# Fitting an antibody to a DUF2577 domain

An arginine reaches out from a strand of our target, a DUF2577 domain-containing protein from Eubacteriales. Around it lie a lysine, a serine and proline in a loop, and patches of hydrophobic surface. Our binder is an antibody Fv. Every structure and binding effect here is computed, and none comes from the bench.

The target: MQRFINTLKQISENERQAALPMTICFGKVIALSPFRVQIDQKLVLTKEFFIVKSGVSASSFKVGDVLILFRNDGGQKYLVFDKKGAL

The starting antibody: VH: QVQLVESGPGLVQPSQSLSITCTVSGFSLTDYAVHWVRQSPGKGLEWLGVIEYNGVTIYNAAFISRLSITKDNSKSQVFFKMNSLQPNDTAVYYCDRLPTSDDPKAYWGQGTLVTVSA VL: DVLMTQSPLSLPVSLGDQASISCRSSQTLDSPFFDTHVEWYLQKPGQSPKLLIYKVSNRAYGVPDRFSGSGSGTDFTLKISRVEAEDLGVYYCFQSSDDPLTFGGGTKLEIK

Co-folded model of the target and the binder:
């Protein structure tokens, strides 16, 4: 928990120094081989666009999962926060 | 029993379009992706693209300008269309359900030979 | 694109021999996070490819235990401990870790 909070603070500070705000969005896992996440009707992203915290395994994702994502400015990278509805 | 069956024209004239219908049974197109692969003597097995369970399509960049994959979930049919065929597009065309982490089984249709006359 | 290079292109054997087929990817298929998705298929004359191995080393349902897969990084191997007549045909490796999905060029296993 503490490491995740510290990671979010670092990402937010890097974005603020670049004068660009971070955006919350959602993505649906549509495939796992290769990894594909649909952000909207026209945008599907592959594994190179994502950042995950250490200790999260690929086996925790399933097709149909909705992910809570933090997008950096410019849309280059997405931090996976958690699955929607996970506690 | 899972089955995929390709139905295509056999012979196509140069510069014409190819249309193949893949009819599936034993599973729902809303649960599984369907991939398209062709096999030719010159280039072996080539992956052409996929239509995912929710209708998103991903195409091999080499074919994206002339390839369209669509489906009708209620008819259990996937439609493959490729434009501007040339003799080097002569191949056996397959529709497939490929393994996933959750379901490690593969099912290939019998394939349909498409010949593009010279 | 990830190129999958198979060797040898042709592998003549006697029945009962051990056979080994190599597949090399042009870039690592390993990930600290995602499984490596390398599959092996056997295609007999006049038939569609049949799955033998998925995720590098797992035998598909009904595949005899004389078939084994191994490897990591860029190097992947299929071994047959004791070749039987039903094992003859063309073997393909395949990767689905990265787009576009790609096949190896094939290895023909045939009788000497």
């Amino acid at each position: 928990m503490q490491r995740f909070i510290n990671t979010l603070k670092q990402i937010s500070e890097n974005e603020r120094q670049a004068a660009l705000p971070m955006t919350i969005c959602f993505g649906k896992v549509i495939a796992l081989s290769p990894f594909r996440v649909q952000i909207d009707q026209k945008l599907v992203l592959t594994k190179e666009f994502f950042i995950v915290k250490s200790g999260v395994s690929a086996s925790s994702f399933k097709v149909g999962d909705v992910l809570i994502l933090f997008r950096n400015d410019g849309g280059q990278k997405y931090l996976v926060f958690d699955k929607k509805g996970a506690l | 029993q899972v089955q995929l069956v390709e139905s295509g024209p056999g012979l196509v004239q140069p510069s014409q379009s190819l249309s193949i219908t893949c009819t599936v049974s034993g599973f729902s197109l809303t649960d599984y992706a369907v991939h398209w692969v062709r096999q030719s003597p010159g280039k072996g097995l080539e992956w052409l693209g996929v239509i995912e369970y929710n209708g998103v399509t991903i195409y091999n960049a080499a074919f994206i300008s002339r390839l369209s994959i669509t489906k009708d979930n209620s008819k259990s049919q996937v439609f493959f269309k490729m434009n501007s065929l040339q003799p080097n597009d002569t191949a056996v065309y397959y529709c497939d359900r490929l393994p996933t982490s959750d379901d490690p089984k593969a099912y290939w249709g019998q394939g349909t030979l498409v010949t593009v006359s010279a | 694109d990830v190129l999958m290079t198979q060797s040898p292109l042709s592998l003549p054997v006697s029945l009962g021999d051990q056979a080994s087929i190599s597949c090399r990817s042009s870039q690592t298929l390993d990930s600290p996070f995602f499984d490596t998705h390398v599959e092996w298929y056997l295609q007999k004359p006049g038939q569609s490819p049949k799955l033998l191995i998925y995720k590098v080393s797992n035998r598909a349902y009904g595949v005899p235990d004389r078939f084994s897969g191994s490897g990591s990084g860029t190097d992947f191997t299929l071994k047959i401990s004791r070749v039987e007549a039903e094992d003859l045909g063309v073997y393909y490796c395949f990767q689905s870790s990265d787009d576009p999905l790609t096949f190896g060029g094939g290895t023909k296993l045939e009788i000497k």

Heavy-chain residues carry H:, light-chain residues L:, and target residues no prefix. Numbering runs sequentially along each chain.

That arginine is R36, and it forms salt bridges with H:E52 and L:D99. Elsewhere, CDR-H2 covers I30 and V63, CDR-L1 lies against F35 and the stretch from V52 to F61, and CDR-L3 meets S33, P34 and K47. Each mutant is built on the running best and compared with it.

## H:Y53→W

Our mutant is H:Y53→W, and its predicted class is affinity-neutral. The CDR-H2 tyrosine rests on I30 and V63. Tryptophan does too, while also reaching K28 and hydrogen-bonding to the I30 backbone. Either ring seems to cover the patch, and the extra contacts bring no clear gain. We keep tyrosine.

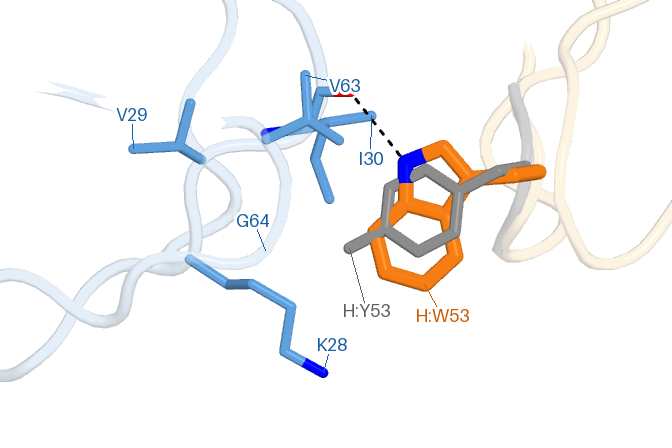
H:Y53→W beside K28, I30 and V63, with the old side chain gray, the new one orange and target residues blue. Dashes in these pictures mark polar contacts in a single prediction; the discussion ignores those that don't recur across predictions.

## L:F33→W

With L:F33→W, the binder is expected to bind more tightly. In CDR-L1, phenylalanine touches V52, V56, S57, A58 and F61. Tryptophan packs against V52 and hydrogen-bonds to its backbone, the main chain bonds with that of A58, and neighboring L:F34 picks up F61. An indole offers both a greasy face and an NH donor, which probably suits this partly polar surface. This becomes the running best.

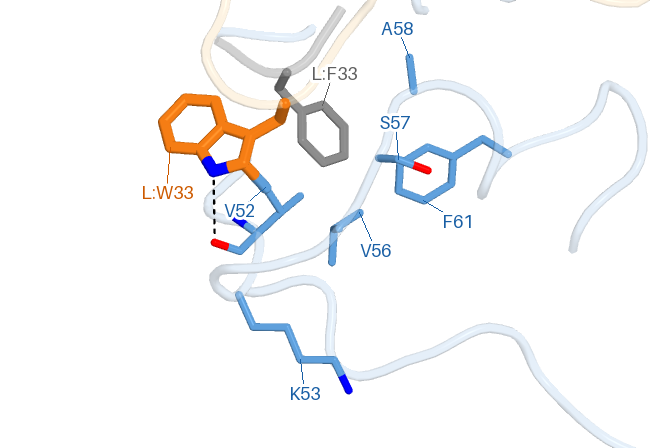
L:F33→W among V52, V56, S57, A58 and F61.

## L:S97→W and L:L101→Y

Given L:S97→W and L:L101→Y, the binder is predicted to bind far less readily. In CDR-L3, the serine's backbone bonds to K47 and the leucine sits against P34. The mutant yields no reliable docked structure, so we cannot read its contacts. Crowding by the larger rings is plausible, but we cannot apportion blame. We keep neither.

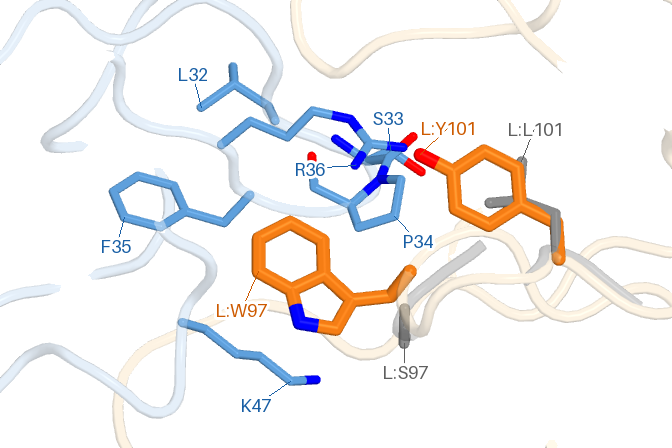
L:S97→W and L:L101→Y laid onto the earlier pose, near P34 and K47.

## H:T100→S and L:F34→L

Carrying H:T100→S and L:F34→L, the modelled complex appears more stable than the running best. H:100, in CDR-H3, makes no lasting target contact either way. Leucine at L:34 keeps F35 and K47 and trades F61 for A58, while L:W33 gains F35 and V56. A smaller hydrophobic neighbor may let the tryptophan settle, though the pairing prevents us from crediting leucine alone. Both edits go forward.

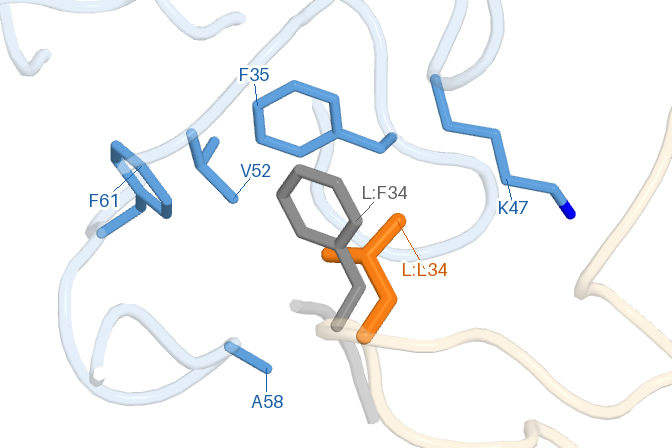
L:F34→L with F35, K47, A58 and F61.

## H:V50→W and L:S96→I

Here is the prediction for H:V50→W and L:S96→I: binding is sharply down. The CDR-H2 valine only grazes R36, while the CDR-L3 serine hydrogen-bonds to S33. No trustworthy pose emerges for the mutant. Isoleucine's side chain cannot hydrogen-bond, and tryptophan may crowd the arginine, so either could be responsible. The running best stands.

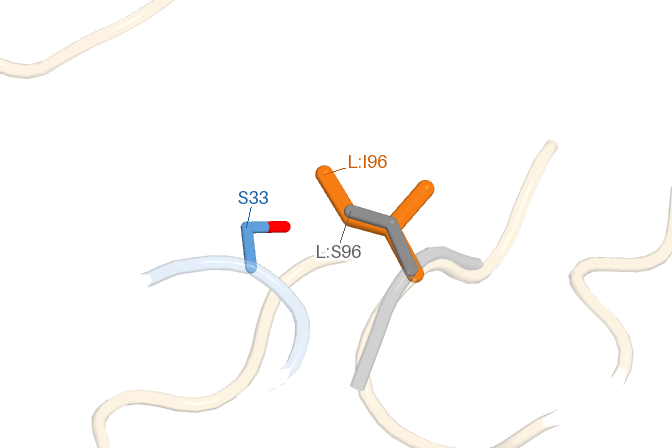
L:S96→I laid onto the earlier pose, beside S33.

## H:S101→V and L:S96→H

The mutant with H:S101→V and L:S96→H is computed to be affinity-enhancing. H:101, in CDR-H3, merely brushes L32 before and after. Histidine at L:96 hydrogen-bonds to S33, including its backbone, so the position keeps a polar link that isoleucine's side chain could not offer. L:W33 gains S57, while L:S97 loses its backbone bond to K47. Histidine is a plausible contributor, but it is not tested alone. We carry both forward.

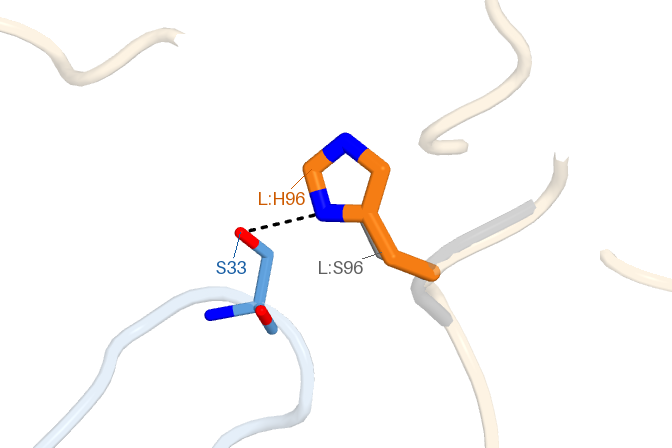
L:S96→H beside S33.

## H:E52→L

With H:E52→L, we expect the binder to bind much less tightly. Glutamate pairs with R36, whereas leucine gives up that salt bridge and leans on I30. Because this edit stands alone, the inference is fairly direct: hydrophobic contact does not repay the loss of a charged partner for the arginine. Glutamate stays.

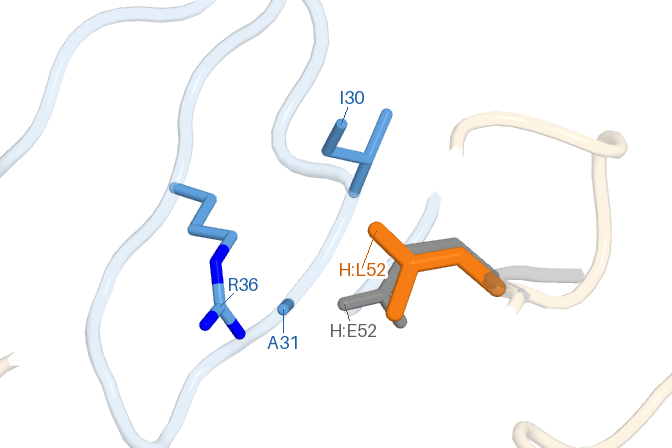
H:E52→L near I30 and R36.

## L:L101→V

Bearing L:L101→V, the binder is predicted to engage the target far less readily. Both side chains pack against P34. L:W33 loses S57, while H:V101 gains L32 and L:D99 gains P34. Shorter valine may fit the proline less snugly, but these contacts do not explain so large a drop. We keep leucine.

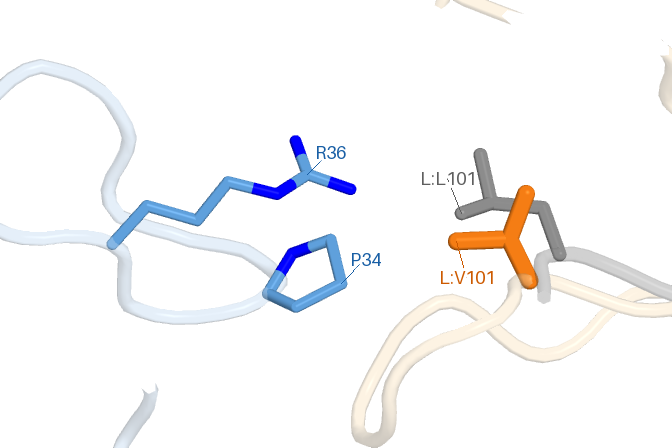
L:L101→V near P34 and R36.

## H:V101→D and L:D99→S

Carrying H:V101→D and L:D99→S, the computed complex looks much less stable than the running best. H:101 still only skims L32. Serine at L:99 loses the salt bridge to R36 and hardly reaches it or P34. The binder shifts, and L:W33 lets go of V56 and S57. The missing charge is the likely cause, although a new aspartate near hydrophobic L32 could also cost something. Both are dropped.

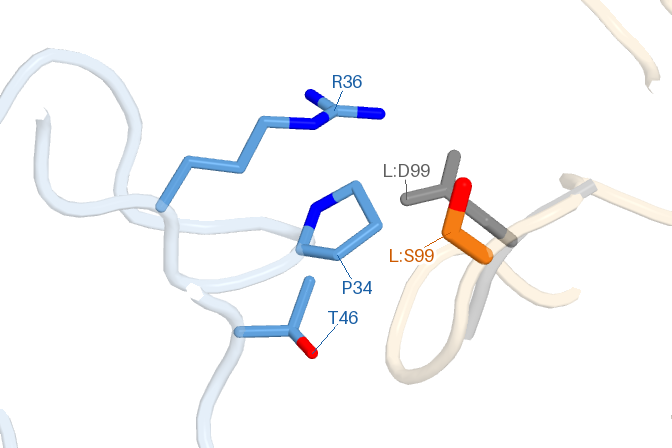
L:D99→S near P34, R36 and T46.

## H:Y53→D and L:D98→N

For H:Y53→D and L:D98→N, the call is that predicted binding is down. Aspartate scarcely reaches I30 and V63, which tyrosine covers. In CDR-L3, asparagine reduces the K47 salt bridge to a hydrogen bond. H:V101 gains L32, but L:D35 loses its contact with A58. Lost hydrophobic cover and lost charge pairing may both matter. We keep the running best.

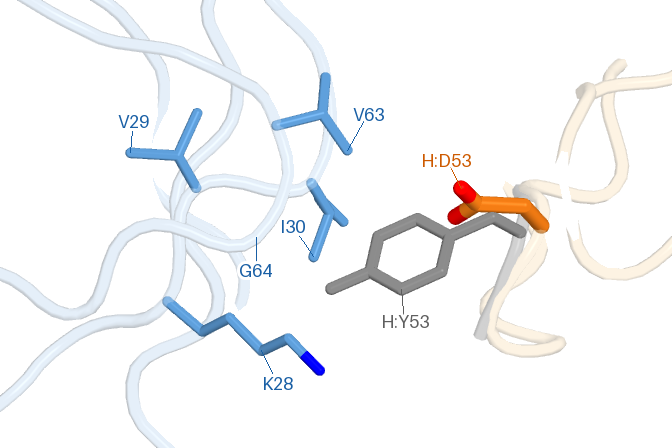
H:Y53→D near I30 and V63.

## H:N54→G and H:I58→R

This mutant, H:N54→G with H:I58→R, is classed as strongly affinity-reducing in the prediction. In CDR-H2, asparagine hydrogen-bonds to Q38 and isoleucine lies against R36. The mutant cannot be placed with confidence. Glycine removes the amide, and arginine would put a positive charge beside another, so both are suspects. Neither goes forward.

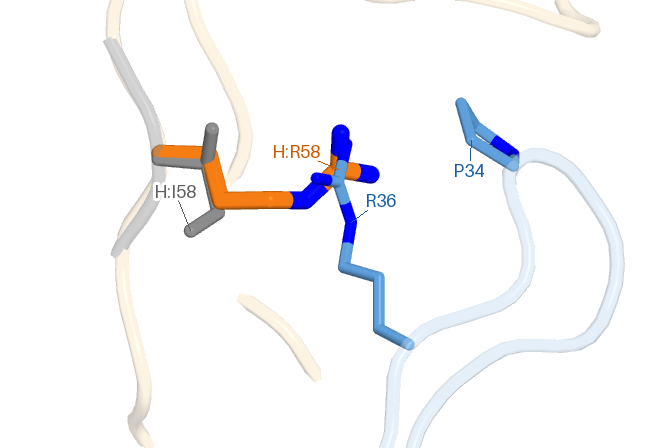
H:I58→R laid onto the earlier pose, near P34 and R36.

## H:Y53→V and L:L34→H

With H:Y53→V and L:L34→H, binding is expected to be far weaker. Valine loses I30 and is only just in reach of V63. Histidine hydrogen-bonds to K47 and packs against it, but gives up leucine's contact with F35. H:N54 gains I30, H:V101 gains L32 and L:W33 gains K47, while L:D35 loses A58. Those gains apparently cannot offset thinner hydrophobic cover in both places. We discard the pair.

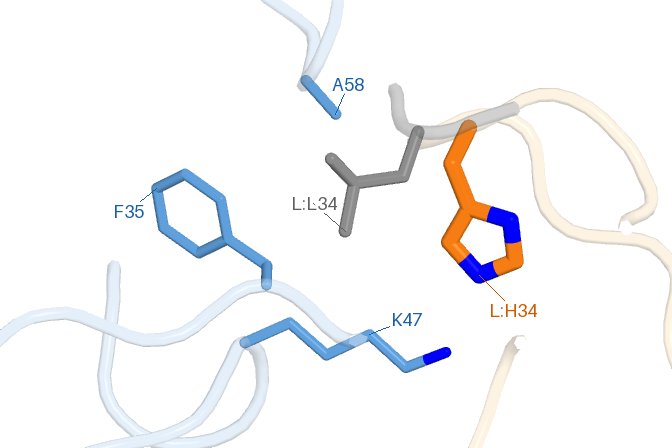
L:L34→H with F35, K47 and A58.

## H:E52→Y and H:Y53→R

Fitted with H:E52→Y and H:Y53→R, the binder is predicted to bind much less readily. There is no dependable pose to inspect. The edits remove an acid paired with R36 and replace the ring over I30 and V63 with a charged chain. Given what H:E52→L does alone, losing the acid could be enough. The running best is unchanged.

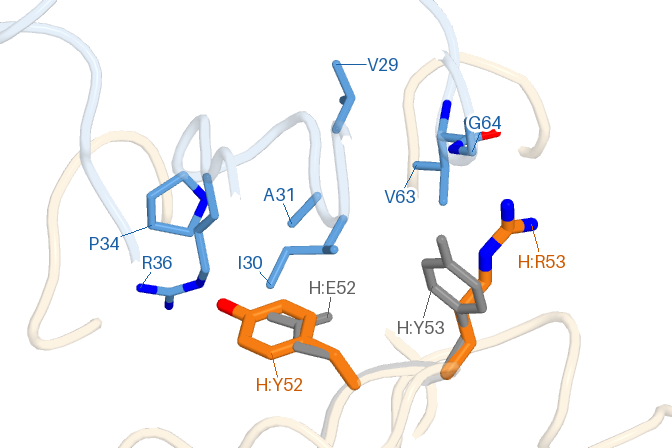
H:E52→Y and H:Y53→R laid onto the earlier pose, near I30, R36 and V63.

## H:N54→L and L:D98→E

Carrying H:N54→L and L:D98→E, the predicted complex appears less stable than the running best. Leucine trades the hydrogen bond to Q38 for packing against K28 and I30. Glutamate preserves the K47 salt bridge. That points toward the lost amide, though the longer acid may also fit less well. We keep neither.

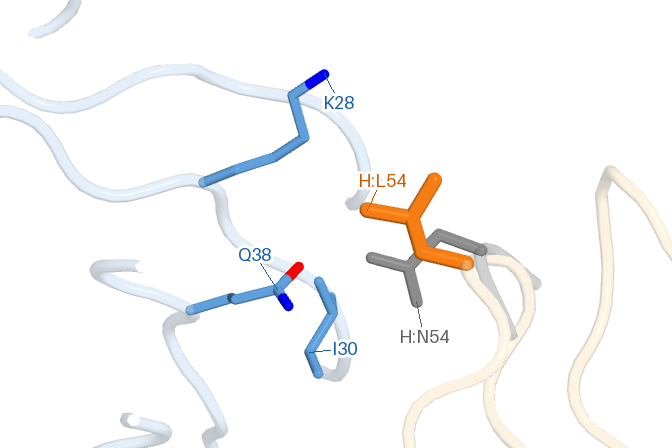
H:N54→L with K28, I30 and Q38.

## H:Y53→M and H:I58→W

The computed call for H:Y53→M and H:I58→W is that binding is down. Methionine holds V63 but loses I30. Tryptophan keeps isoleucine's contact with R36 and extends to V44 and T46. H:N54 gains I30, H:V101 gains L32 and L:D99 gains P34, so broader contact is not sufficient. The missing ring at H:53 may be the cost, or the bulk at H:58. Both are set aside.

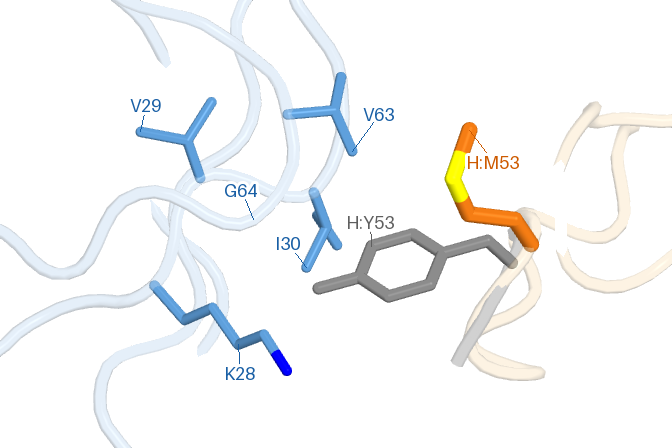
H:Y53→M near I30 and V63.

## What this target wants

The best design carries H:T100→S, H:S101→V, L:F33→W, L:F34→L and L:S96→H, and is predicted to bind far better than the start, with a confidently modelled interface.

Its sequence: VH: QVQLVESGPGLVQPSQSLSITCTVSGFSLTDYAVHWVRQSPGKGLEWLGVIEYNGVTIYNAAFISRLSITKDNSKSQVFFKMNSLQPNDTAVYYCDRLPSVDDPKAYWGQGTLVTVSA VL: DVLMTQSPLSLPVSLGDQASISCRSSQTLDSPWLDTHVEWYLQKPGQSPKLLIYKVSNRAYGVPDRFSGSGSGTDFTLKISRVEAEDLGVYYCFQHSDDPLTFGGGTKLEIK

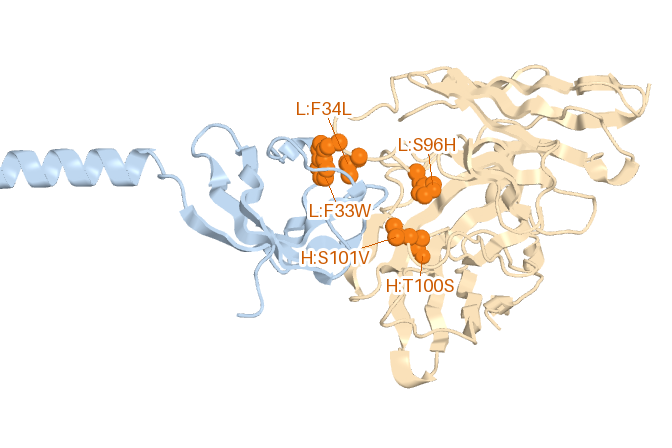
The final complex, with the target pale blue, the binder pale orange and side chains that differ from the start as orange spheres.

The predictions favor acids facing the target's positive charges: H:E52 and L:D99 at R36, and L:D98 at K47. They favor an aromatic ring at H:53 over I30 and V63, tryptophan at L:33 along V52 to F61, and leucine at L:34 against F35. Leucine also suits L:101 at P34, where even valine is costly. Polar partners seem preferred for S33 and Q38, supplied by L:H96 and H:N54.

The predictions argue against removing those acids, trading hydrogen bonds for grease, or adding bulk or positive charge around R36. The evidence is firmest for H:E52, L:W33 and L:L101, where single edits change the outcome, while most of the rest is inferred from pairs.